# A nanobody interface with a RelE/ParE family toxin

## The starting design

The starting design is a 125-residue nanobody that rests its three binding loops (CDRs) and part of its framework against a type II toxin-antitoxin system RelE/ParE family toxin from Limosilactobacillus fermentum. None of these binders has been made or assayed; structures and binding effects alike are computed.

Target sequence: MEIILEKTTKPFFKKHAGSQALAKERIGAILEREQATGLTKVKLALRQPVAGRPCFELRCNLAKLGSVRVAFILDGQVARIWFISTSLQKATFTSEVSRVLREVSK

Starting nanobody: QLQLQESGPGLVKPSETLSLTCTVSGGSVSDTDYAWGWIRQPPGKGLEWIGHIYSIGYTIYNPSLENRVTISVDTSKNQFSLKLSSVTAADTAVYYCARRDLSSDRPVTLADLYRGQGTLVTVSS

Predicted structure:
């Protein structure tokens, strides 16, 4: 599973320097397992599509950073990561993702 | 009340295409809260995910079957379908159409999906 970190994730990685490689590794491992077992632990992040695809979310443990929520789309064996946040509340995360995607669509 | 009913041939010859249809009643295949898909259970084995189609027409398949599987939806008939090409005896299984709730945060397994009664498809000469 190839992981592409979109530009919208730059603020998260500027705040948490040195966590990109761990994030790619952990997200990739989760998605590889989930593709074999039906994506049942992967939920919608938004009701509306992103770039013509469902926008999913997953939870990922980034060691010392703890648990994060990740918003992404799937394109075959490629996952494009649009947003990462330490927000634990789904409603808060959904609002953050929606705001980010509105800014990108300019 | 929601009902999912599988239909299609119960016997398919090797190398041919397995084709099944799921008729949805009491709900809509266009409902954005759900994805619609197929799972199967080979004799004596656990449930295996085949794939799902989302209301926007986008599909996601099990990588092990991706090259042989097509799932499509017919909104005018409120149906969705499975085509699995180049079948072998290993594709003999009980096939279920299933609905995945996309709006729930609760973790689920394949066994927890709302599904039809299932239909046995045997691949045999």
């Amino acid at each position: 599973m190839e992981i592409i970190l979109e530009k919208t994730t730059k603020p998260f990685f500027k705040k948490h320097a040195g966590s990109q490689a761990l994030a790619k590794e952990r997200i990739g491992a989760i998605l590889e397992r989930e593709q074999a077992t039906g994506l049942t632990k992967v939920k919608l992040a938004l009701r509306q599509p992103v770039a013509g695809r469902p926008c999913f979310e997953l939870r990922c443990n980034l060691a010392k950073l703890g648990s994060v929520r990740v918003a992404f789309i799937l394109d075959g064996q490629v996952a494009r990561i649009w947003f990462i946040s330490t927000s634990l509340q789904k409603a808060t995360f959904t609002s953050e993702v929606s705001r980010v995607l509105r800014e990108v669509s300019k | 009340q929601l009902q999912l009913q599988e239909s299609g041939p119960g016997l398919v010859k090797p190398s041919e295409t397995l084709s099944l249809t799921c008729t949805v009643s009491g709900g809509s295949v266009s409902d954005t809260d759900y994805a619609w898909g197929w799972i199967r259970q080979p004799p004596g084995k656990g449930l295996e995910w085949i794939g799902h189609i989302y209301s926007i027409g986008y599909t996601i398949y099990n990588p092990s079957l991706e090259n042989r599987v097509t799932i499509s939806v017919d909104t005018s008939k409120n149906q969705f379908s499975l085509k699995l090409s180049s079948v072998t005896a290993a594709d003999t299984a009980v096939y279920y159409c299933a609905r995945r709730d996309l709006s729930s945060d609760r973790p689920v397994t394949l066994a927890d999906l709302y599904r039809g009664q299932g239909t046995l498809v045997t691949v045999s000469s």

Numbering is sequential along each chain, following no antibody scheme. CDR2 covers target Arg53, Pro54 and Phe56, while framework Trp49 and CDR3 lie along the target stretch from Gln35 to Leu44. In CDR1, Asp33 forms a salt bridge with target Arg47. Each step edits the template, the best nanobody so far.

## CDR2 and the flanking loops

The first step, Ser104Arg, replaces a CDR3 serine that grazes target Lys43. Modelled in complex, the variant seems no different as a binder, and the template stands. Arginine also only brushes Lys43, probably too lightly to matter.

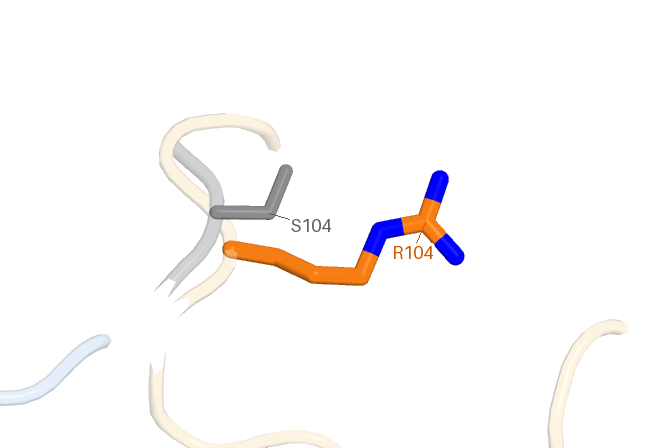
Ser104Arg, with the old side chain gray and the new one orange; target residues, blue in other close-ups, are too distant to draw. In every panel, a dashed line is a polar contact in that particular model; the discussion ignores those that don't recur across predictions.

Tyr58Met+Arg100Ile changes two residues that hydrogen-bond to the target backbone, Tyr58 at Leu74 and Arg100 at Leu39 and Val42. Predicted binding is weakened relative to the template, which is retained. No reliable pose emerges, so contacts cannot explain the loss.

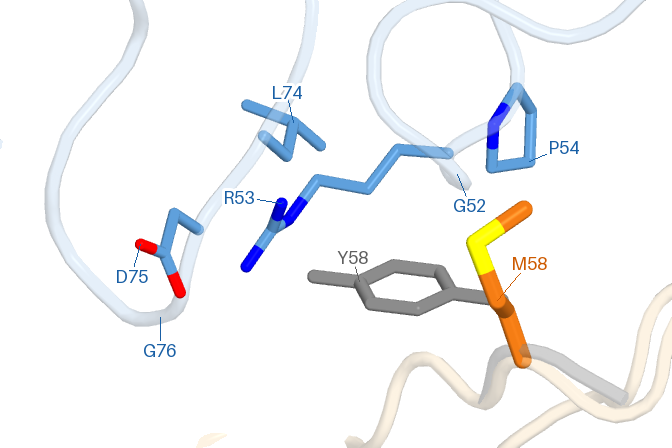
Tyr58Met, overlaid on the template's pose, near target Arg53, Pro54 and Leu74.

Ile56Gly+Ser103Ile removes a CDR2 side chain lying against target Arg53 and Pro54 and enlarges a CDR3 serine with no steady partner. Together, the edits appear to favor predicted binding and enter the template. Gly56 makes no lasting contact, but Ile103 meets target Leu44 and Arg47, and binder Leu102 gains a backbone-to-backbone hydrogen bond with Leu44. Firmer CDR3 anchoring is plausible, though neither edit is isolated.

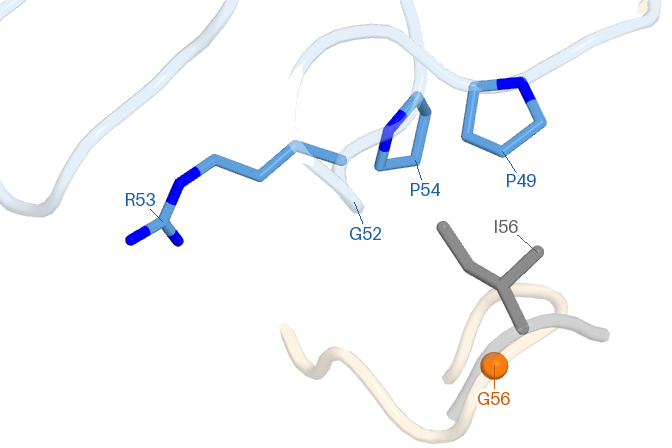
Ile56Gly beside target Arg53 and Pro54.

Tyr54Val shrinks a CDR2 residue resting on target Pro54 and Phe56. The modelled variant is seemingly a stronger binder and becomes the template. Valine keeps only Pro54, while binder Trp49 trades target Thr37 for Leu39, and binder Leu110 and Ile103 reach target Thr37 and Lys90, respectively. The benefit may come from this wider resettling.

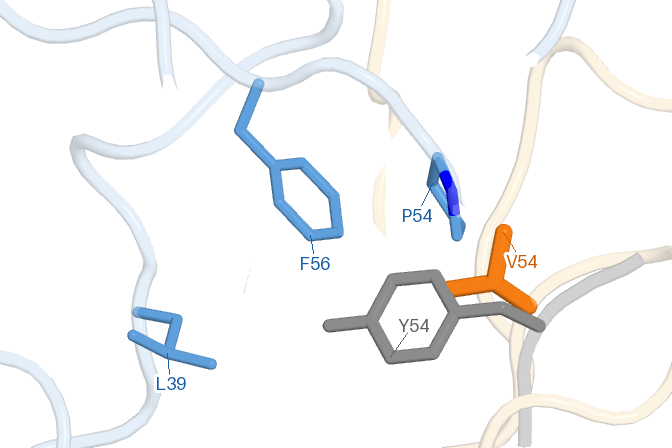
Tyr54Val with target Leu39, Pro54 and Phe56.

Thr32Val+Arg100Thr alters a CDR1 threonine skimming target Leu44 and the arginine contacting target Leu39, Thr40 and Val42. Computed binding improves, and both edits are carried forward. Val32 lies against target Arg47, whereas Thr100 has no stable contact. The arginine's hydrogen bonds thus seem dispensable here, although each edit's share is unknown.

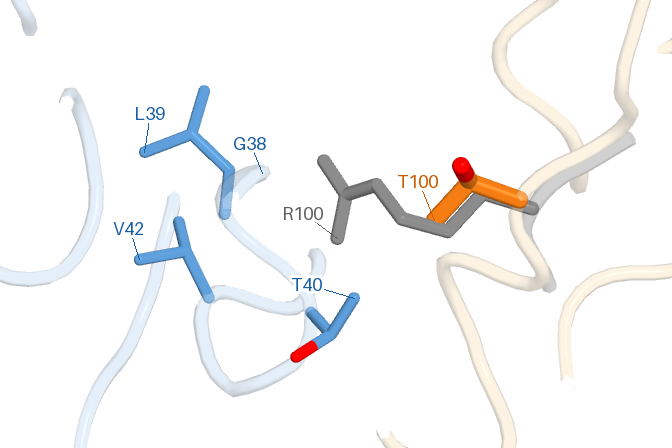
Arg100Thr near target Leu39, Thr40 and Val42.

Val54Tyr+Tyr58Phe changes two residues touching target Pro54, restoring one ring and removing from the other the hydroxyl bonded to target Leu74. Taken together, they appear to favor modelled binding and join the template. Tyr54 regains target Phe56, and Phe58 contacts target Arg53, Pro54, Phe56 and Leu74. Broad aromatic packing may suit this largely nonpolar patch better than one hydrogen bond.

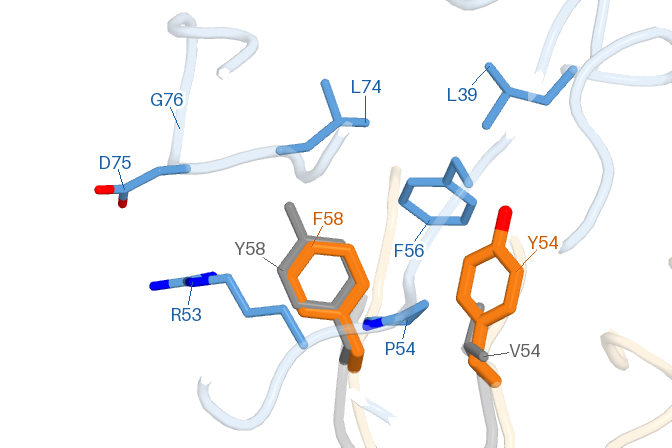
Val54Tyr+Tyr58Phe against target Arg53, Pro54, Phe56 and Leu74.

## The Pro54 patch and the Lys43 loop of the target

His52Trp+Ser104Gln replaces a histidine touching target Leu39 and a serine whose backbone bonds to target Lys43. The modelled variant seems to bind no differently and is not adopted. Trp52 adds a hydrogen bond to the target's Gly38 backbone, without evident benefit. Gln104 keeps the backbone bond, which should need no particular side chain.

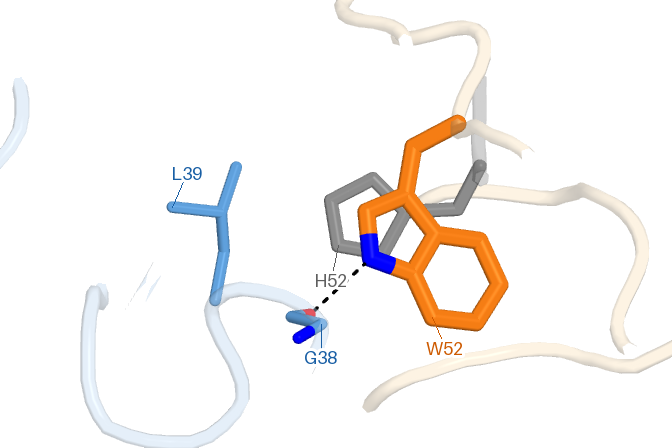
His52Trp beside target Gly38 and Leu39.

Tyr54Asn+Asp101Ile exchanges the ring on target Pro54 and Phe56 and a CDR3 aspartate whose backbone bonds to target Lys43. Predicted binding falls far below the template's, and the pair is dropped. Without a dependable pose, the cause remains open.

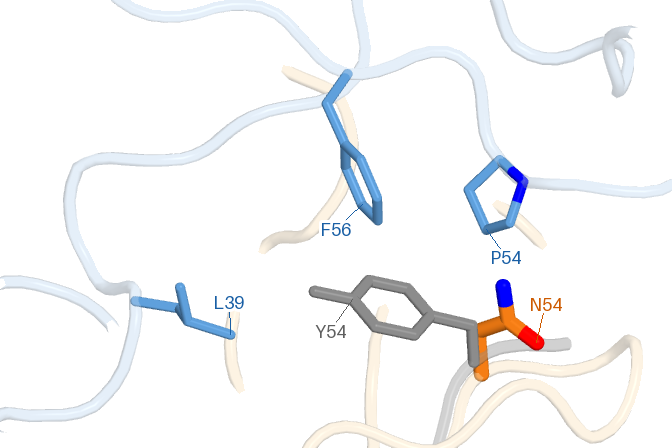
Tyr54Asn, overlaid on the template's pose, near target Leu39, Pro54 and Phe56.

Tyr54Trp+Leu110Asn enlarges that same ring and puts a polar residue where CDR3 leucine meets target Thr37. Jointly, the edits appear to disfavor predicted binding strongly and are discarded. Trp54 adds target Leu39, but binder Trp49 and His52 lose it, and Asn110 has no steady partner. Crowding around Leu39 or lost nonpolar contact at Thr37 could be responsible.

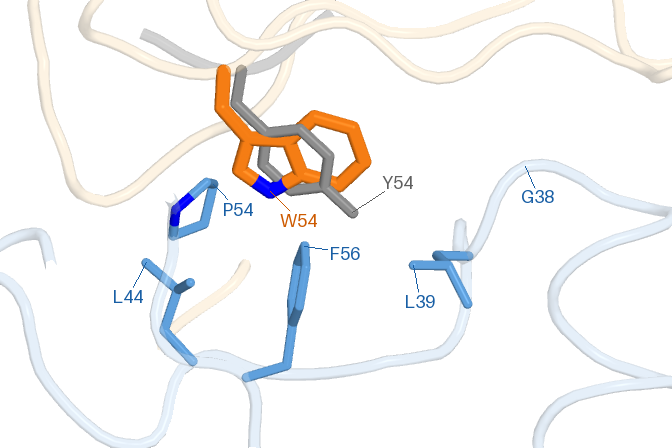
Tyr54Trp among target Leu39, Pro54 and Phe56.

Phe58Glu+Asp101Gln replaces the ring spanning target Arg53, Pro54, Phe56 and Leu74, along with the aspartate bonded to target Lys43. In the model, this is seemingly a much weaker binder, so the template holds. Glu58 forms a salt bridge with Arg53 but abandons Phe56 and Leu74, while Gln101 keeps its backbone bond. Charge pairing probably substitutes poorly for the ring, although losing Asp101 may also matter.

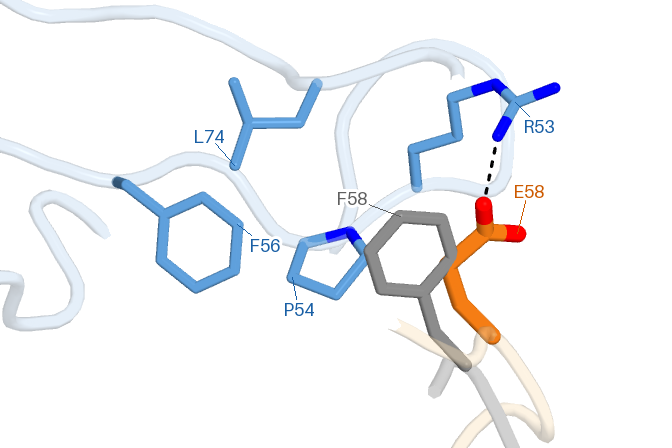
Phe58Glu with target Arg53, Pro54, Phe56 and Leu74.

## The CDR3 face and target Arg47

Asp105Gln neutralizes an aspartate that pairs with target Arg69, touches Lys90 and sits near the like-charged Glu57. Taken on its own, it appears neutral for predicted binding and is not kept. Gln105 hydrogen-bonds to Arg69, so relief from repulsion may offset the lost salt bridge.

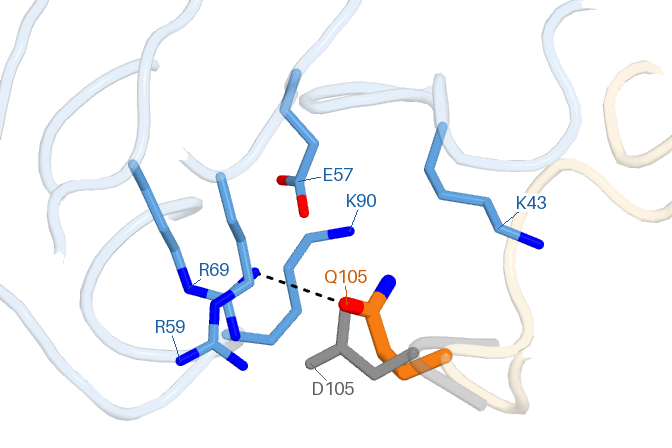
Asp105Gln near target Glu57, Arg69 and Lys90.

Arg106Lys+Leu110Ala shortens an arginine grazing target Lys43 and the leucine on target Thr37. Computed binding is essentially unchanged, and the template stays. Both new residues touch the target only lightly. Fresh contacts, from binder Trp49 to target Thr37 and from binder Ile60 and Tyr61 to target Gln35, may compensate.

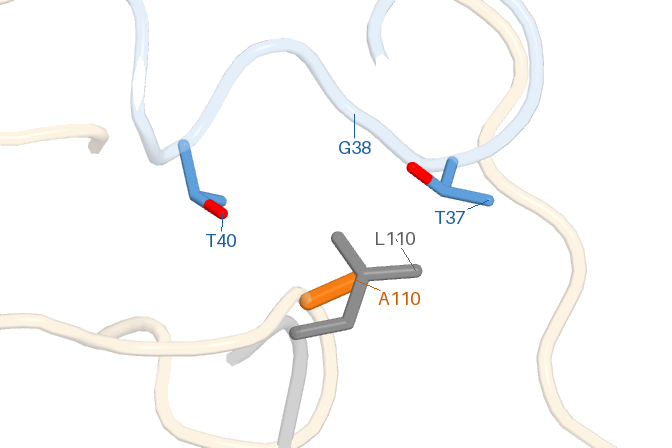
Leu110Ala beside target Thr37, Gly38 and Thr40.

Asp33Gln+Ile103Tyr changes the salt-bridge partner of target Arg47 and the isoleucine against target Leu44 and Arg47. The modelled variant seems a weaker binder and is set aside. Tyr103 packs more widely and bonds to the target backbone at Leu46 and Arg47, but Gln33 scarcely reaches Arg47. Losing the salt bridge may outweigh those additions.

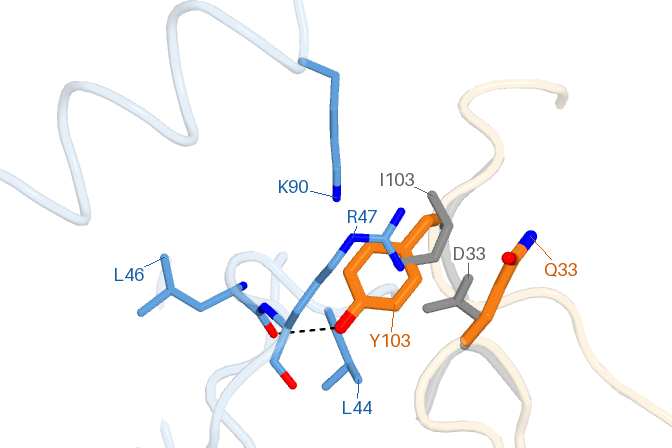
Asp33Gln+Ile103Tyr with target Leu44, Leu46, Arg47 and Lys90.

Asp101Trp+Leu110Thr revisits the residues that contact target Lys43 and Thr37, respectively. Predicted binding is greatly weakened, and neither edit is kept. Trp101 preserves the backbone bond, but Thr110 disengages and binder Trp49 and His52 again lose target Leu39. Either edit might unsettle the neighbouring packing.

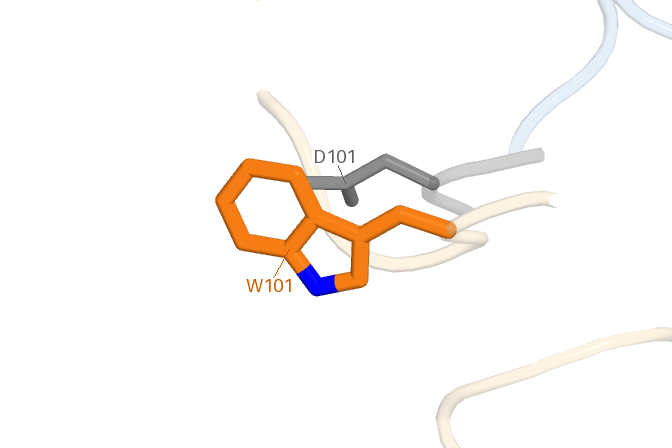
Asp101Trp, with no target residue near enough to draw.

Val32Asp+Leu110Lys places charges where nonpolar residues meet target Arg47 and Thr37. As a pair, they appear to disfavor computed binding sharply, leaving the template in place. Asp32 gains a salt bridge with Arg47, yet Lys110 finds no stable partner and binder Val108 loses its backbone bond to target Thr40. A polar residue at binder position 110 is a recurring suspect, though never examined alone.

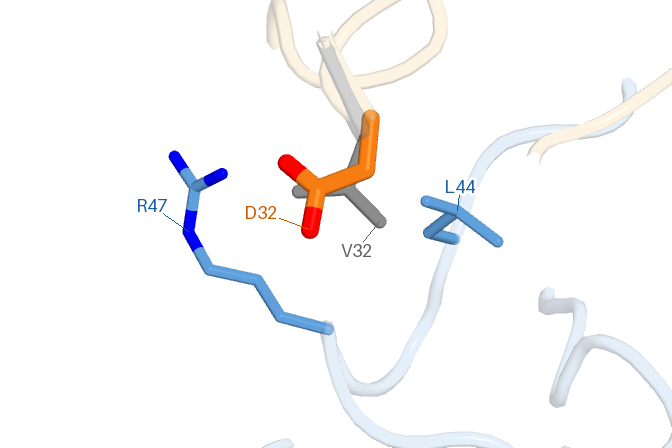
Val32Asp near target Leu44 and Arg47.

Ile60Phe+Leu102Trp enlarges an isoleucine on target Leu39 and Phe56 and a leucine on target Leu44. Modelled with the target, the variant seemingly binds more weakly and is not retained. Both new rings reach target Pro54 and Phe56, while binder Tyr54 loses Phe56 and binder His52 loses Leu39. The added bulk may displace existing contacts.

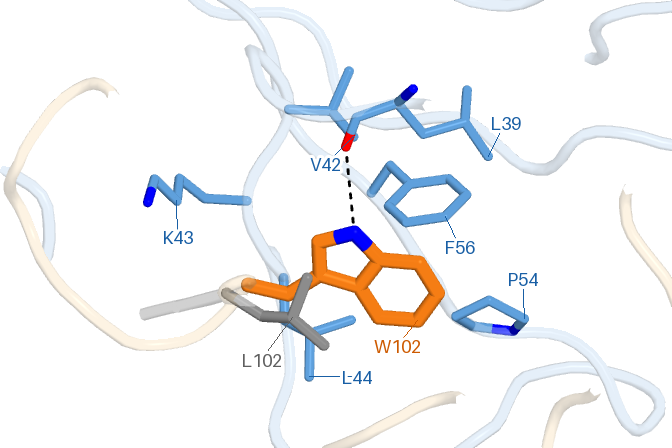
Leu102Trp among target Leu39, Leu44, Pro54 and Phe56.

Leu110Ile moves the branch point of the side chain on target Thr37. Predicted binding is about level with the template, which remains. Isoleucine only skims target Thr37, Gly38 and Thr40, suggesting, as alanine does, that nonpolar character matters more than exact fit.

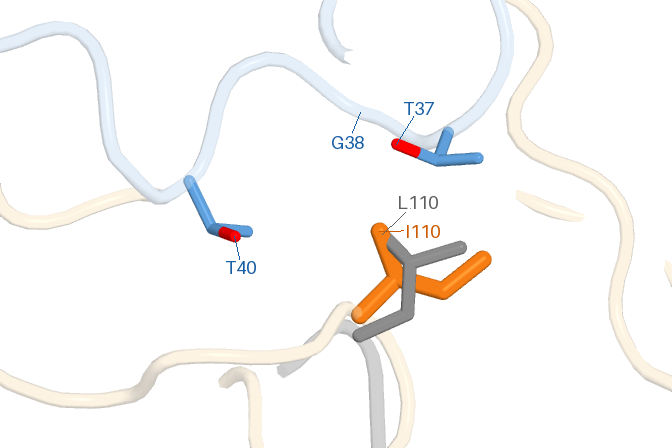
Leu110Ile beside target Thr37, Gly38 and Thr40.

Val32Ile+Asp105Glu adds one carbon each to the partners of target Arg47 and Arg69. Together, the edits appear neutral in the prediction and are not carried forward. Ile32 still meets Arg47, and Glu105 still pairs with Arg69 near target Glu57, so conserved chemistry probably explains the tie.

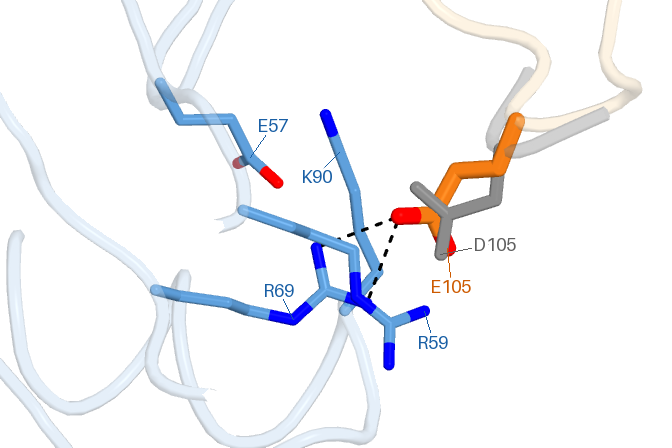
Asp105Glu near target Glu57, Arg59, Arg69 and Lys90.

## The interface as a whole

The best design is the template from the sixth step, carrying Thr32Val+Ile56Gly+Tyr58Phe+Arg100Thr+Ser103Ile. Its interface is confidently modelled, and it is predicted to bind far better than the start.

Final nanobody: QLQLQESGPGLVKPSETLSLTCTVSGGSVSDVDYAWGWIRQPPGKGLEWIGHIYSGGFTIYNPSLENRVTISVDTSKNQFSLKLSSVTAADTAVYYCARTDLISDRPVTLADLYRGQGTLVTVSS

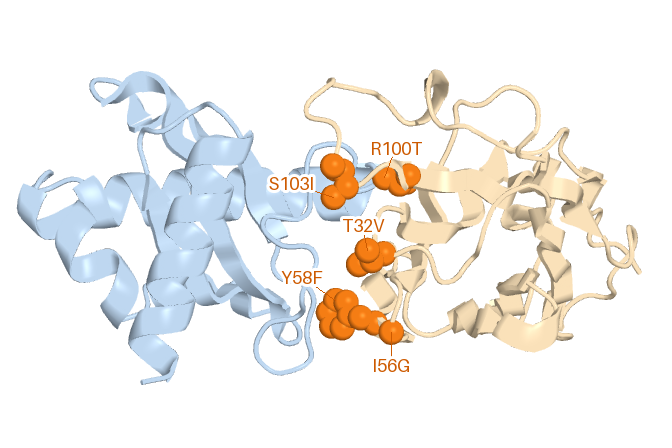
The final complex, with the target pale blue, the binder pale orange and side chains that differ from the start as orange spheres.

The predictions favor nonpolar coverage of target Leu39, Pro54, Phe56 and Leu74 by binder Trp49, Tyr54, Phe58 and Ile60, with valine also serving at position 54 in an earlier template. They favor aliphatic residues at binder positions 32, 102 and 103 around target Leu44 and Arg47, alongside the Asp33 salt bridge and CDR3 backbone bonds to target Thr40, Lys43 and Leu44.

On the binder, positions 56 and 100 can be small, and 104 to 106 tolerate the polar replacements tried. Position 110 is best kept nonpolar and Asp101 left alone, although both inferences rest on paired edits. The predictions argue against trading packing for charge at position 58, or adding bulk at 60 and 102 together, even where such edits create new contacts.